User: The target is a transcriptional regulator with an XRE-family HTH domain, from Mesorhizobium sp. RMAD-H1.

Target sequence: MLPFASNLRRRAEELGIPNAEVARRVGLSERRYANYVSGKREPDLATLVRIAEVLGTSPNSLLTDQARKEAQSIKALLQDRLRIAASLMDERSLEITVIQAEAIASVENWKSHPD

Starting antibody Fv, with the heavy chain (HC) and light chain (LC) each numbered sequentially: VH: EVQLQQSGPELVQPGASVKISCKTSGYDFLQPNVHWVKQSHGKSLEWIGGIEPKFDYTSYKQSFKDKATLTVDKSSSTAYMELNSLTSEDSAVYYCATDSFDYWGQGTLVTVSA VL: DILLTQSPAILSVSPGERVSFSCRASQSVGDDLHWFQQRINGSPRLLIEYISELESGIPSRFSGSGSGTDFTLTINSVESEDIADYYCQQDLSSPQTFGSGTKLEIK

This is the structural model for those sequences.
């Protein structure tokens, strides 16, 4: 049982876009898109990418259980906050942030694998 | 199981209006999209239009834009088609169906007679 | 509007015979061509989606083929329950349209 169909329905509701309009923007017939929304059929990968683009989301978000993904853990919340903060940074600041994050992550490995 | 149940047959006078209902059930999500199709006696099928209940979005074949009005009662998952200014040309069986036309209502006979 | 022309209007065959239904589109419909069965006093029933994809619960004696503008529905060995009208449908271009229909009769 794939969450894809329910994620499509949920995302259209969030955006307020009718399924007919999503189909038109993707370049699909209404029937072809309706079969994805009902769970009767699945798109190929190229079509999945186009659908995700039209819905302003990612293939991963469409293919995975959003309820389970929505920050049921403190770690997931922190990862999300880090991702959002990174999206607001210029390239130089992002590079510094990555260097710091990688340094922290490698501390767990330094016990066994010194550089 | 998905089911579409339509209202019963209608006998109406020319110039009147009729409102046909189509109640959907058996989906695991609310308010599926509904299409309407006309079949005159002994003739082929003709698409009238469709409605997306979630967004109140409707589309119509051009020839039906001034004849048919599609609506929905979201709380009861019931779609409606109203036909106005009826003439003998409107006598037909009218079907509702799902987006992929894999499920159909039983049809509603509309007879327009003086 | 895309016109779908079905021929012949009536097919009359004996049980067990192979029959083919023709559907021709006035312009290409790609693979958005679908087939329906309608028994007397019944609602249309989707048989085949996208030229050749058999719907769940439809007997394997039904098959579809074709491309572009010329499409065929085939029943390999006709049974008495197959007495019906058969329609093709396209929904590549709005408005979606149905074919003129072919009536299947059993001798």
């Amino acid at each position: 049982m794939l969450p894809f169909a329910s994620n499509l329905r949920r995302r259209a509701e969030e955006l307020g876009i009718p399924n007919a309009e999503v189909a038109r923007r993707v370049g699909l017939s209404e029937r072809r898109y309706a079969n994805y929304v009902s769970g009767k059929r699945e798109p190929d990968l190229a079509t999945l990418v186009r659908i995700a683009e039209v819905l302003g989301t990612s293939p991963n978000s469409l293919l995975t259980d959003q309820a389970r993904k929505e920050a049921q853990s403190i770690k997931a919340l922190l990862q999300d906050r880090l991702r959002i903060a990174a999206s607001l940074m210029d390239e130089r600041s992002l590079e510094i942030t990555v260097i710091q994050a990688e340094a922290i992550a490698s501390v767990e490995n330094w016990k066994s694998h010194p550089d | 199981e998905v089911q579409l149940q339509q209202s019963g047959p209608e006998l109406v006078q020319p110039g009147a209006s009729v409102k046909i209902s189509c109640k959907t059930s058996g989906y695991d999500f609310l308010q599926p999209n509904v299409h309407w199709v006309k079949q005159s006696h002994g003739k082929s099928l003709e698409w009238i239009g469709g409605i997306e209940p979630k967004f109140d979005y409707t589309s119509y074949k051009q020839s039906f834009k001034d004849k048919a009005t599609l609506t929905v009662d979201k709380s009861s998952s019931t779609a409606y088609m109203e036909l106005n200014s009826l003439t003998s040309e409107d006598s037909a069986v009218y079907y509702c169906a799902t987006d992929s036309f894999d499920y159909w209502g039983q049809g509603t006979l509309v007879t327009v007679s003086a | 509007d895309i016109l779908l022309t079905q021929s012949p209007a009536i097919l009359s065959v004996s049980p067990g015979e192979r029959v083919s239904f023709s559907c021709r589109a006035s312009q290409s419909v790609g693979d958005d061509l679908h087939w329906f069965q309608q028994r007397i006093n019944g609602s249309p029933r989707l048989l085949i989606e996208y030229i050749s994809e058999l719907e769940s619960g439809i007997p394997s004696r039904f098959s579809g083929s074709g491309s572009g503008t010329d499409f065929t529905l085939t029943i390999n060995s006709v049974e008495s329950e197959d007495i019906a009208d058969y329609y093709c449908q396209q929904d590549l271009s709005s408005p979606q349209t149905f074919g003129s229909g072919t009536k299947l009769e059993i001798k």

Reply: All structures and binding changes discussed here come from a computer model's assessment of predicted interfaces, not from measurements.

User: The first step is LC S93→G, in CDR-L3, where the serine has no stable contact with the target. What happens?

Reply: Computed binding is essentially unchanged, so the starting design remains the reference, the best so far and the base for the next mutation. Glycine makes no lasting contact either, which probably explains the indifference.

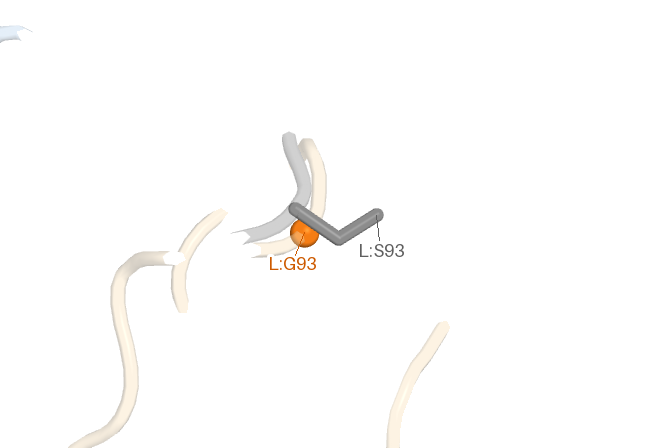
LC S93→G, with no target residue near enough to draw; close-ups show old side chains in gray, new ones in orange and target residues in blue. Here and below, any dashes link polar atoms that lie close in one sampled model; the text goes by what most predictions agree on, which may be fewer bonds.

User: What about HC D99→E + LC E49→V? HC D99, in CDR-H3, rests against target A34. LC E49, a framework residue, lies against target R31, forms salt bridges with R31, K40 and R41, and hydrogen-bonds to N35.

Reply: The pair is predicted to be severely damaging and is dropped. LC V49 only grazes target R31 and R41. HC E99 touches target A34 and E30, bringing like charges together. LC Y50 and LC E55 also lose contacts, although HC F29 gains one with target S38. Both lost attraction and new repulsion could contribute.

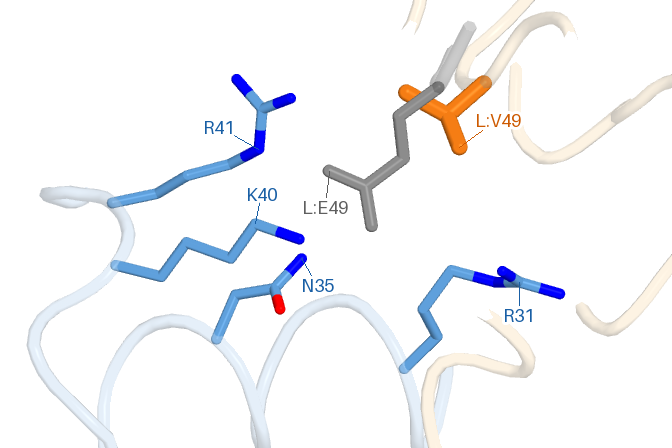
LC E49→V, with target R31, N35, K40 and R41.

User: Next is HC F55→R + LC H34→Y. HC F55, in CDR-H2, lies across target A12, E13, G16, I17 and P18, while LC H34, in CDR-L1, sits against target R31.

Reply: Computed binding goes down sharply, and the reference stays. The model cannot place this variant on the target with confidence, so there are no new contacts to interpret. Arginine may suit that largely nonpolar patch poorly, or tyrosine may crowd target R31, but neither mutation is tested alone.

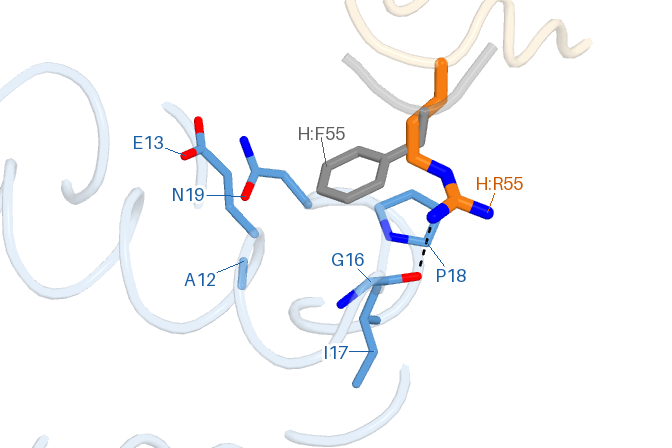
HC F55→R, with target A12, E13, G16, I17, P18 and N19.

User: And HC Y57→W + LC E49→F? The CDR-H2 tyrosine covers target P18 and A20, and LC E49 is the glutamate bridging target R31, K40 and R41.

Reply: This variant is far inferior by the score and is discarded. No reliable bound arrangement emerges. Phenylalanine cannot form the glutamate's salt bridges, making their loss a plausible cause, though the bulkier tryptophan may share the blame.

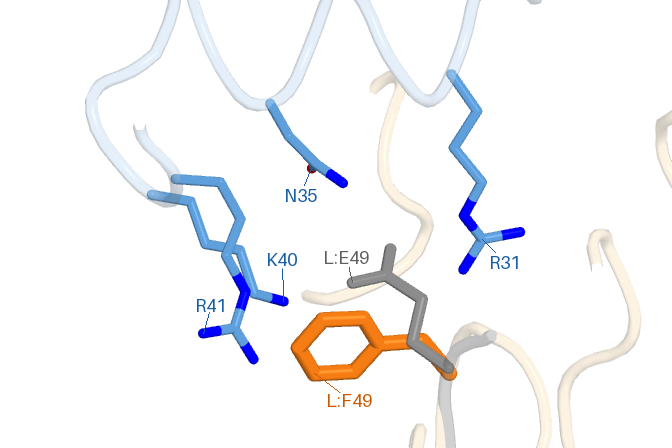
LC E49→F, with target R31, N35, K40 and R41.

User: How does HC F29→L + LC D91→Y fare? HC F29, in CDR-H1, leans on target R9. LC D91, in CDR-L3, presses against target R31 and forms a salt bridge with it.

Reply: It is computed to be unfavorable, so the reference holds. The leucine still meets target R9, but LC Y91 leaves R31 to touch and hydrogen-bond to target E30. LC Y50 also loses its packing against R31, while LC D32 gains a hydrogen bond to target S29. A less well enclosed R31 may be the cost, though the leucine cannot be cleared.

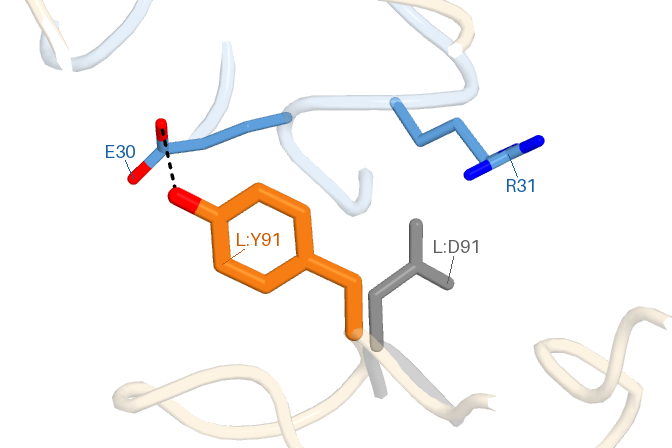
LC D91→Y, with target E30 and R31.

User: Now HC F101→E by itself. This CDR-H3 phenylalanine only brushes target R31.

Reply: The mutation is predicted to boost binding, and it enters the reference. HC E101 forms a salt bridge with target R31. The likely reason is that a ring contributing little gives way to a carboxylate that complements the arginine's positive charge.

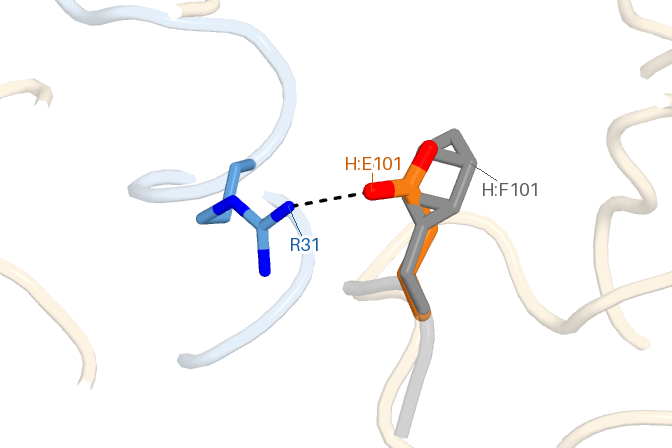
HC F101→E, with target R31.

User: What comes of HC S100→T + LC S93→G? HC S100, in CDR-H3, has a backbone hydrogen bond with target R31, and LC S93 has no consistent partner.

Reply: Computed binding goes up, and both mutations are carried forward. HC T100 keeps the backbone bond and now also nestles against target A34 and N35, while LC G93 still makes no stable contact. Since the glycine alone was neutral earlier, the gain probably comes from threonine's extra methyl group filling space against the target helix.

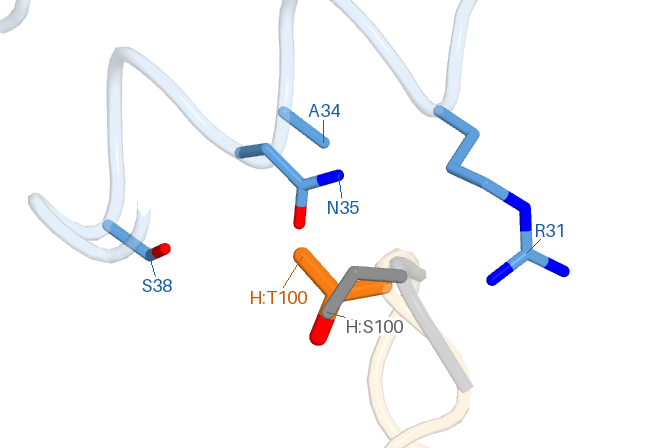
HC S100→T, with target R31, A34, N35 and S38.

User: The next step is HC K54→Y. This CDR-H2 lysine lies along target E13 and forms a salt bridge with it.

Reply: The swap is predicted to be tolerated, with no real gain, so the lysine stays. Tyrosine still lies against target E13, but without the charge pairing. That salt bridge may be worth little, as is common when water can compete for the charges.

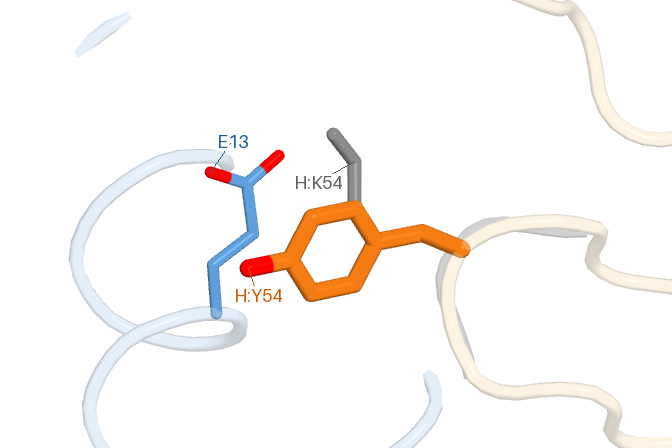
HC K54→Y, with target E13.

User: What about LC D32→E + LC D91→T? LC D32, in CDR-L1, forms a salt bridge with target R32, and LC D91 both touches and pairs with target R31.

Reply: Together they are computed to be favorable and become part of the reference. LC E32 keeps the bridge to target R32 and adds a hydrogen bond to target S29. LC T91 stays against R31 but gives up the salt bridge. R31 also loses a hydrogen bond from LC H34 and packing from LC Y50.

Glutamate's longer reach may help, and with HC E101 now pairing with R31, the charge at LC 91 may be dispensable. The credit cannot be divided between the mutations.

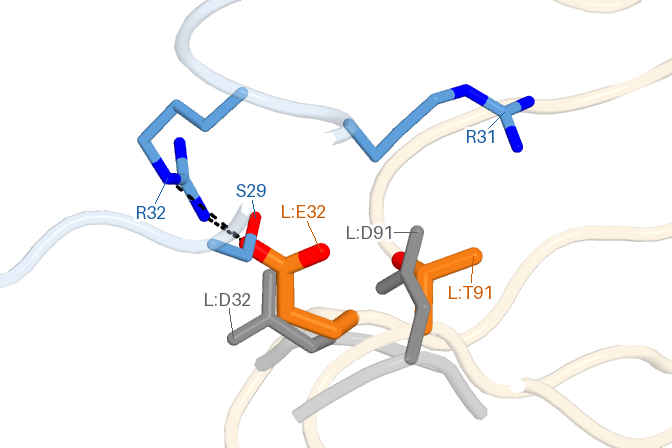
LC D32→E + LC D91→T, with target S29, R31 and R32.

User: Then comes HC N33→Y + LC H34→F. HC N33, in CDR-H1, scarcely reaches target N19, and LC H34 rests on target R31.

Reply: These are predicted to diminish binding and are not kept. HC Y33 only skims target E30, and LC F34 still touches R31. Elsewhere, LC E49 loses its bridge to target R31 and its hydrogen bond to N35, and LC E55 loses its bridge to target R41. LC E53 picks up R41, and HC T100 and HC E101 add some packing. The larger rings may disturb the polar network more than these gains repay.

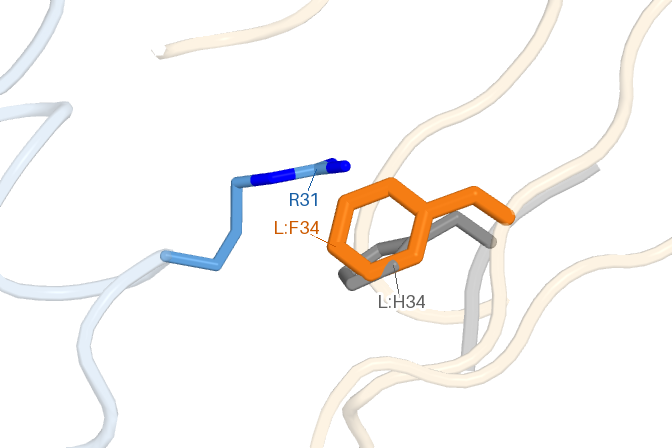
LC H34→F, with target R31.

User: What does HC K54→Y do on the present reference, where the lysine still touches and pairs with target E13?

Reply: Computed binding again holds level, and the reference is unchanged. Tyrosine keeps the contact with target E13 and loses the salt bridge, further suggesting that this charge is optional.

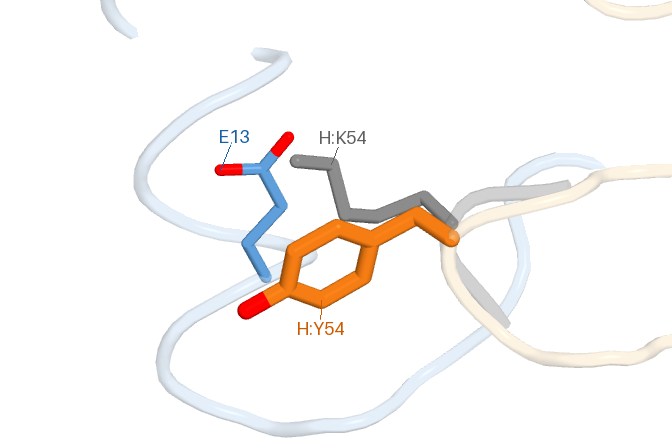
HC K54→Y, with target E13.

User: And LC L54→R? The leucine is in CDR-L2 and has no persistent target contact.

Reply: It is neither superior nor inferior by the score, so leucine remains. The arginine finds no stable partner either, and its charge is presumably too far from the basic target residues to matter.

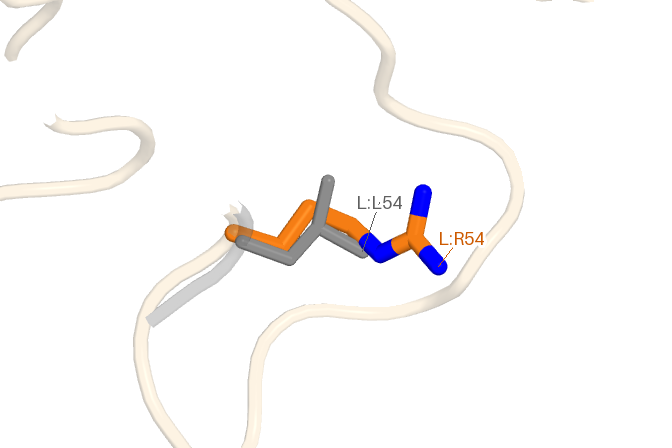
LC L54→R, with no target residue close enough to show.

User: Next is HC D99→S + LC S52→T. HC D99 now only grazes target R31 and A34, and LC S52, in CDR-L2, makes no regular contact.

Reply: The pair is computed to be neutral and is not adopted. HC S99 makes the same faint contacts, and LC T52 stays uninvolved. Neither position seems to gain or lose anything substantial.

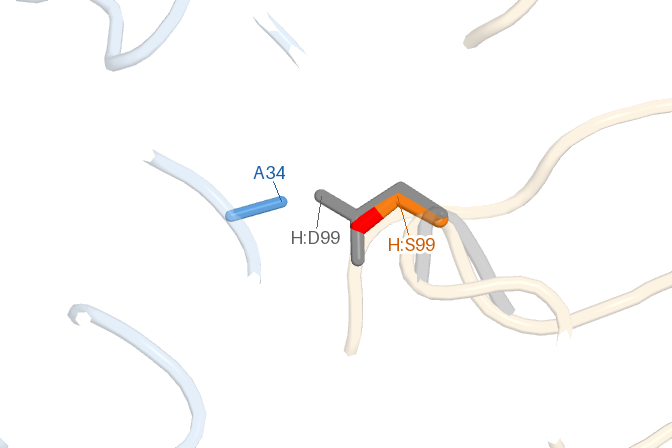
HC D99→S, with target A34.

User: What about HC D99→S alone, replacing that aspartate at the fringe of target R31 and A34?

Reply: Predicted binding stays about the same, and the reference keeps its aspartate. Serine brushes the same residues. The aspartate forms no salt bridge with target R31, which probably explains why its charge can go.

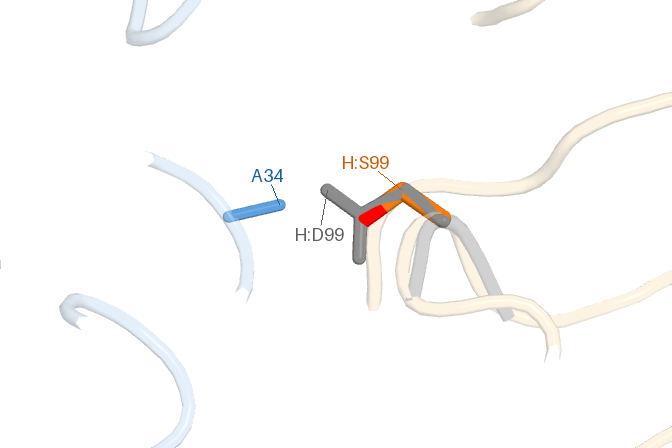
HC D99→S, with target A34.

User: And HC D28→N + HC D99→S? HC D28, in CDR-H1, has no lasting target contact, and HC D99 has only its light touch on target R31 and A34.

Reply: Both are predicted to be tolerated without benefit, and neither is retained. HC N28 makes no stable contact, and HC S99 remains marginal. Removing these acids has little computed effect, suggesting that the placement of negative charge matters more than its total.

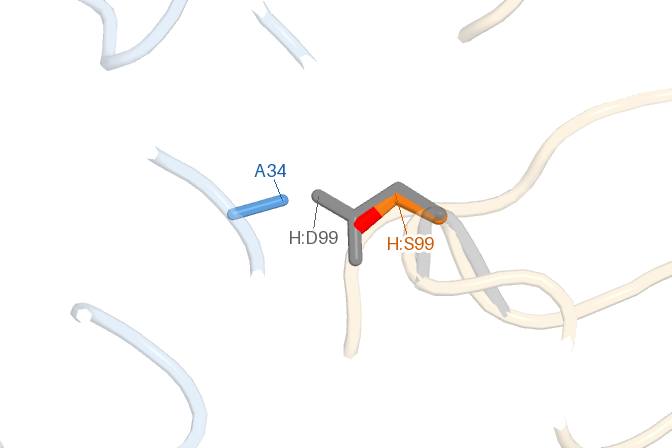
HC D99→S, with target A34.

User: How about HC K54→G + HC E101→D? The lysine forms a salt bridge with target E13, and the glutamate forms one with target R31.

Reply: Computed binding hardly moves, so the reference stands. HC G54 lets go of target E13. HC D101 keeps the bridge to target R31 and also packs against it, while HC D102 gains packing with target K40. Either acid seems able to serve at HC 101, although a gain there could mask a loss at HC 54.

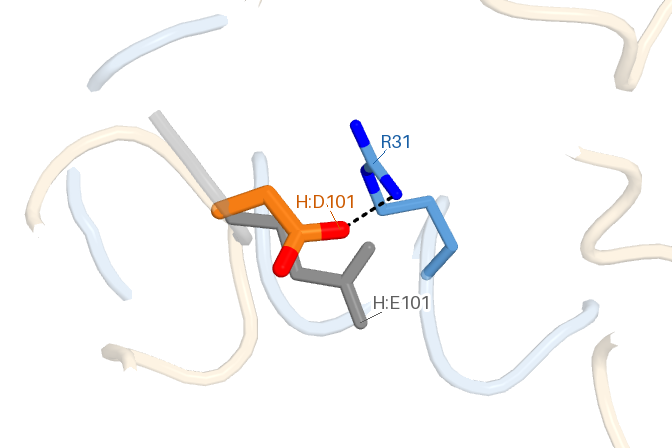
HC E101→D, with target R31.

User: Now LC E49→M + LC Y50→R. LC E49 bridges target R31, K40 and R41 and hydrogen-bonds to N35. LC Y50, in CDR-L2, lies against target R32 and R41 and also bonds to N35.

Reply: The combination is predicted to be damaging and is set aside. LC M49 merely rests against target R41, and LC R50 puts a positive charge beside target R32 and R41. HC T100 and LC H34 lose contacts with target R31, while HC D99, HC E101 and HC D102 make new ones with R31 or K40. Lost salt bridges and added repulsion probably outweigh those gains.

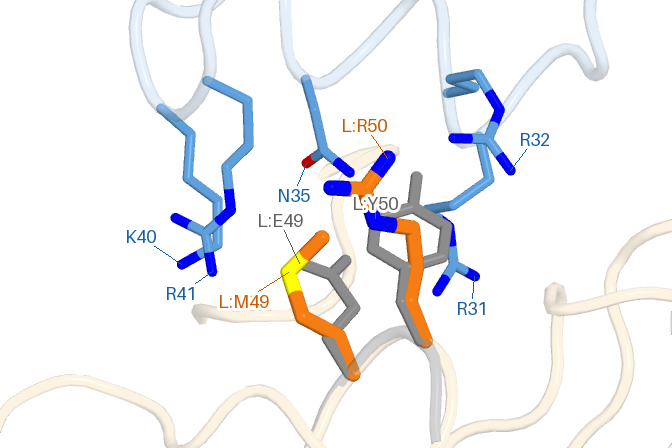
LC E49→M + LC Y50→R, with target R31, R32, N35, K40 and R41.

User: Which design comes out best overall, and what does this target want from a binder?

Reply: The best carries HC S100→T + HC F101→E + LC D32→E + LC S93→G + LC D91→T. It is far superior to the start by the score, and its interface is predicted with confidence.

Final sequence: VH: EVQLQQSGPELVQPGASVKISCKTSGYDFLQPNVHWVKQSHGKSLEWIGGIEPKFDYTSYKQSFKDKATLTVDKSSSTAYMELNSLTSEDSAVYYCATDTEDYWGQGTLVTVSA VL: DILLTQSPAILSVSPGERVSFSCRASQSVGDELHWFQQRINGSPRLLIEYISELESGIPSRFSGSGSGTDFTLTINSVESEDIADYYCQQTLGSPQTFGSGTKLEIK

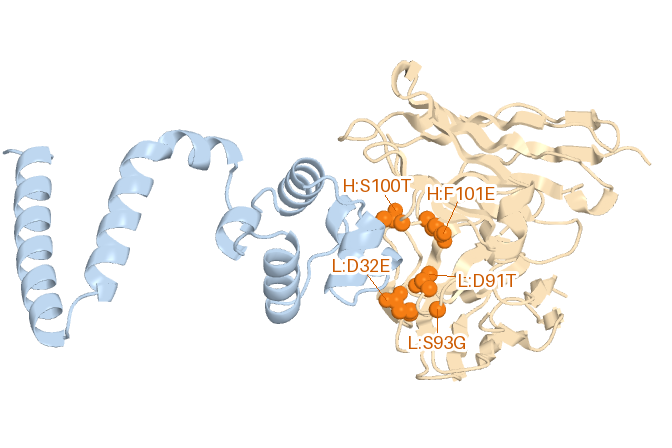
The whole final complex, with the target in pale blue, the binder in pale orange and the side chains that differ from the start as orange spheres.

The predictions favor well-placed acids facing target R31, R32, K40 and R41. HC 101 takes glutamate, or apparently aspartate, to pair with R31. LC E49 bridges R31, K40 and R41, supported by LC E55 at K40 and R41 and by HC D102 at K40. LC D31 and LC E32 meet target R32.

Around these charges, the model favors threonine at HC 100 against target A34 and N35, with LC H34, LC Q89 and a compact LC T91 beside R31, and LC Y50 against R32 and R41. On the other patch, the best design retains HC E52, bonding to the backbone of target N19 and A20, and the aromatic HC F29, HC F55 and HC Y57, covering target R9 and the surface around P18. HC 54 accepts a neutral replacement, and HC 28, HC 99, LC 52, LC 54 and LC 93 tolerate changes without a predicted gain.

The predictions argue against hydrophobic residues at LC 49, larger rings at LC 34 or LC 91, arginine at HC 55 or LC 50, and an acid reaching toward target E30. Each of these warnings comes from paired mutations, so it is less certain for any one position than for the combination.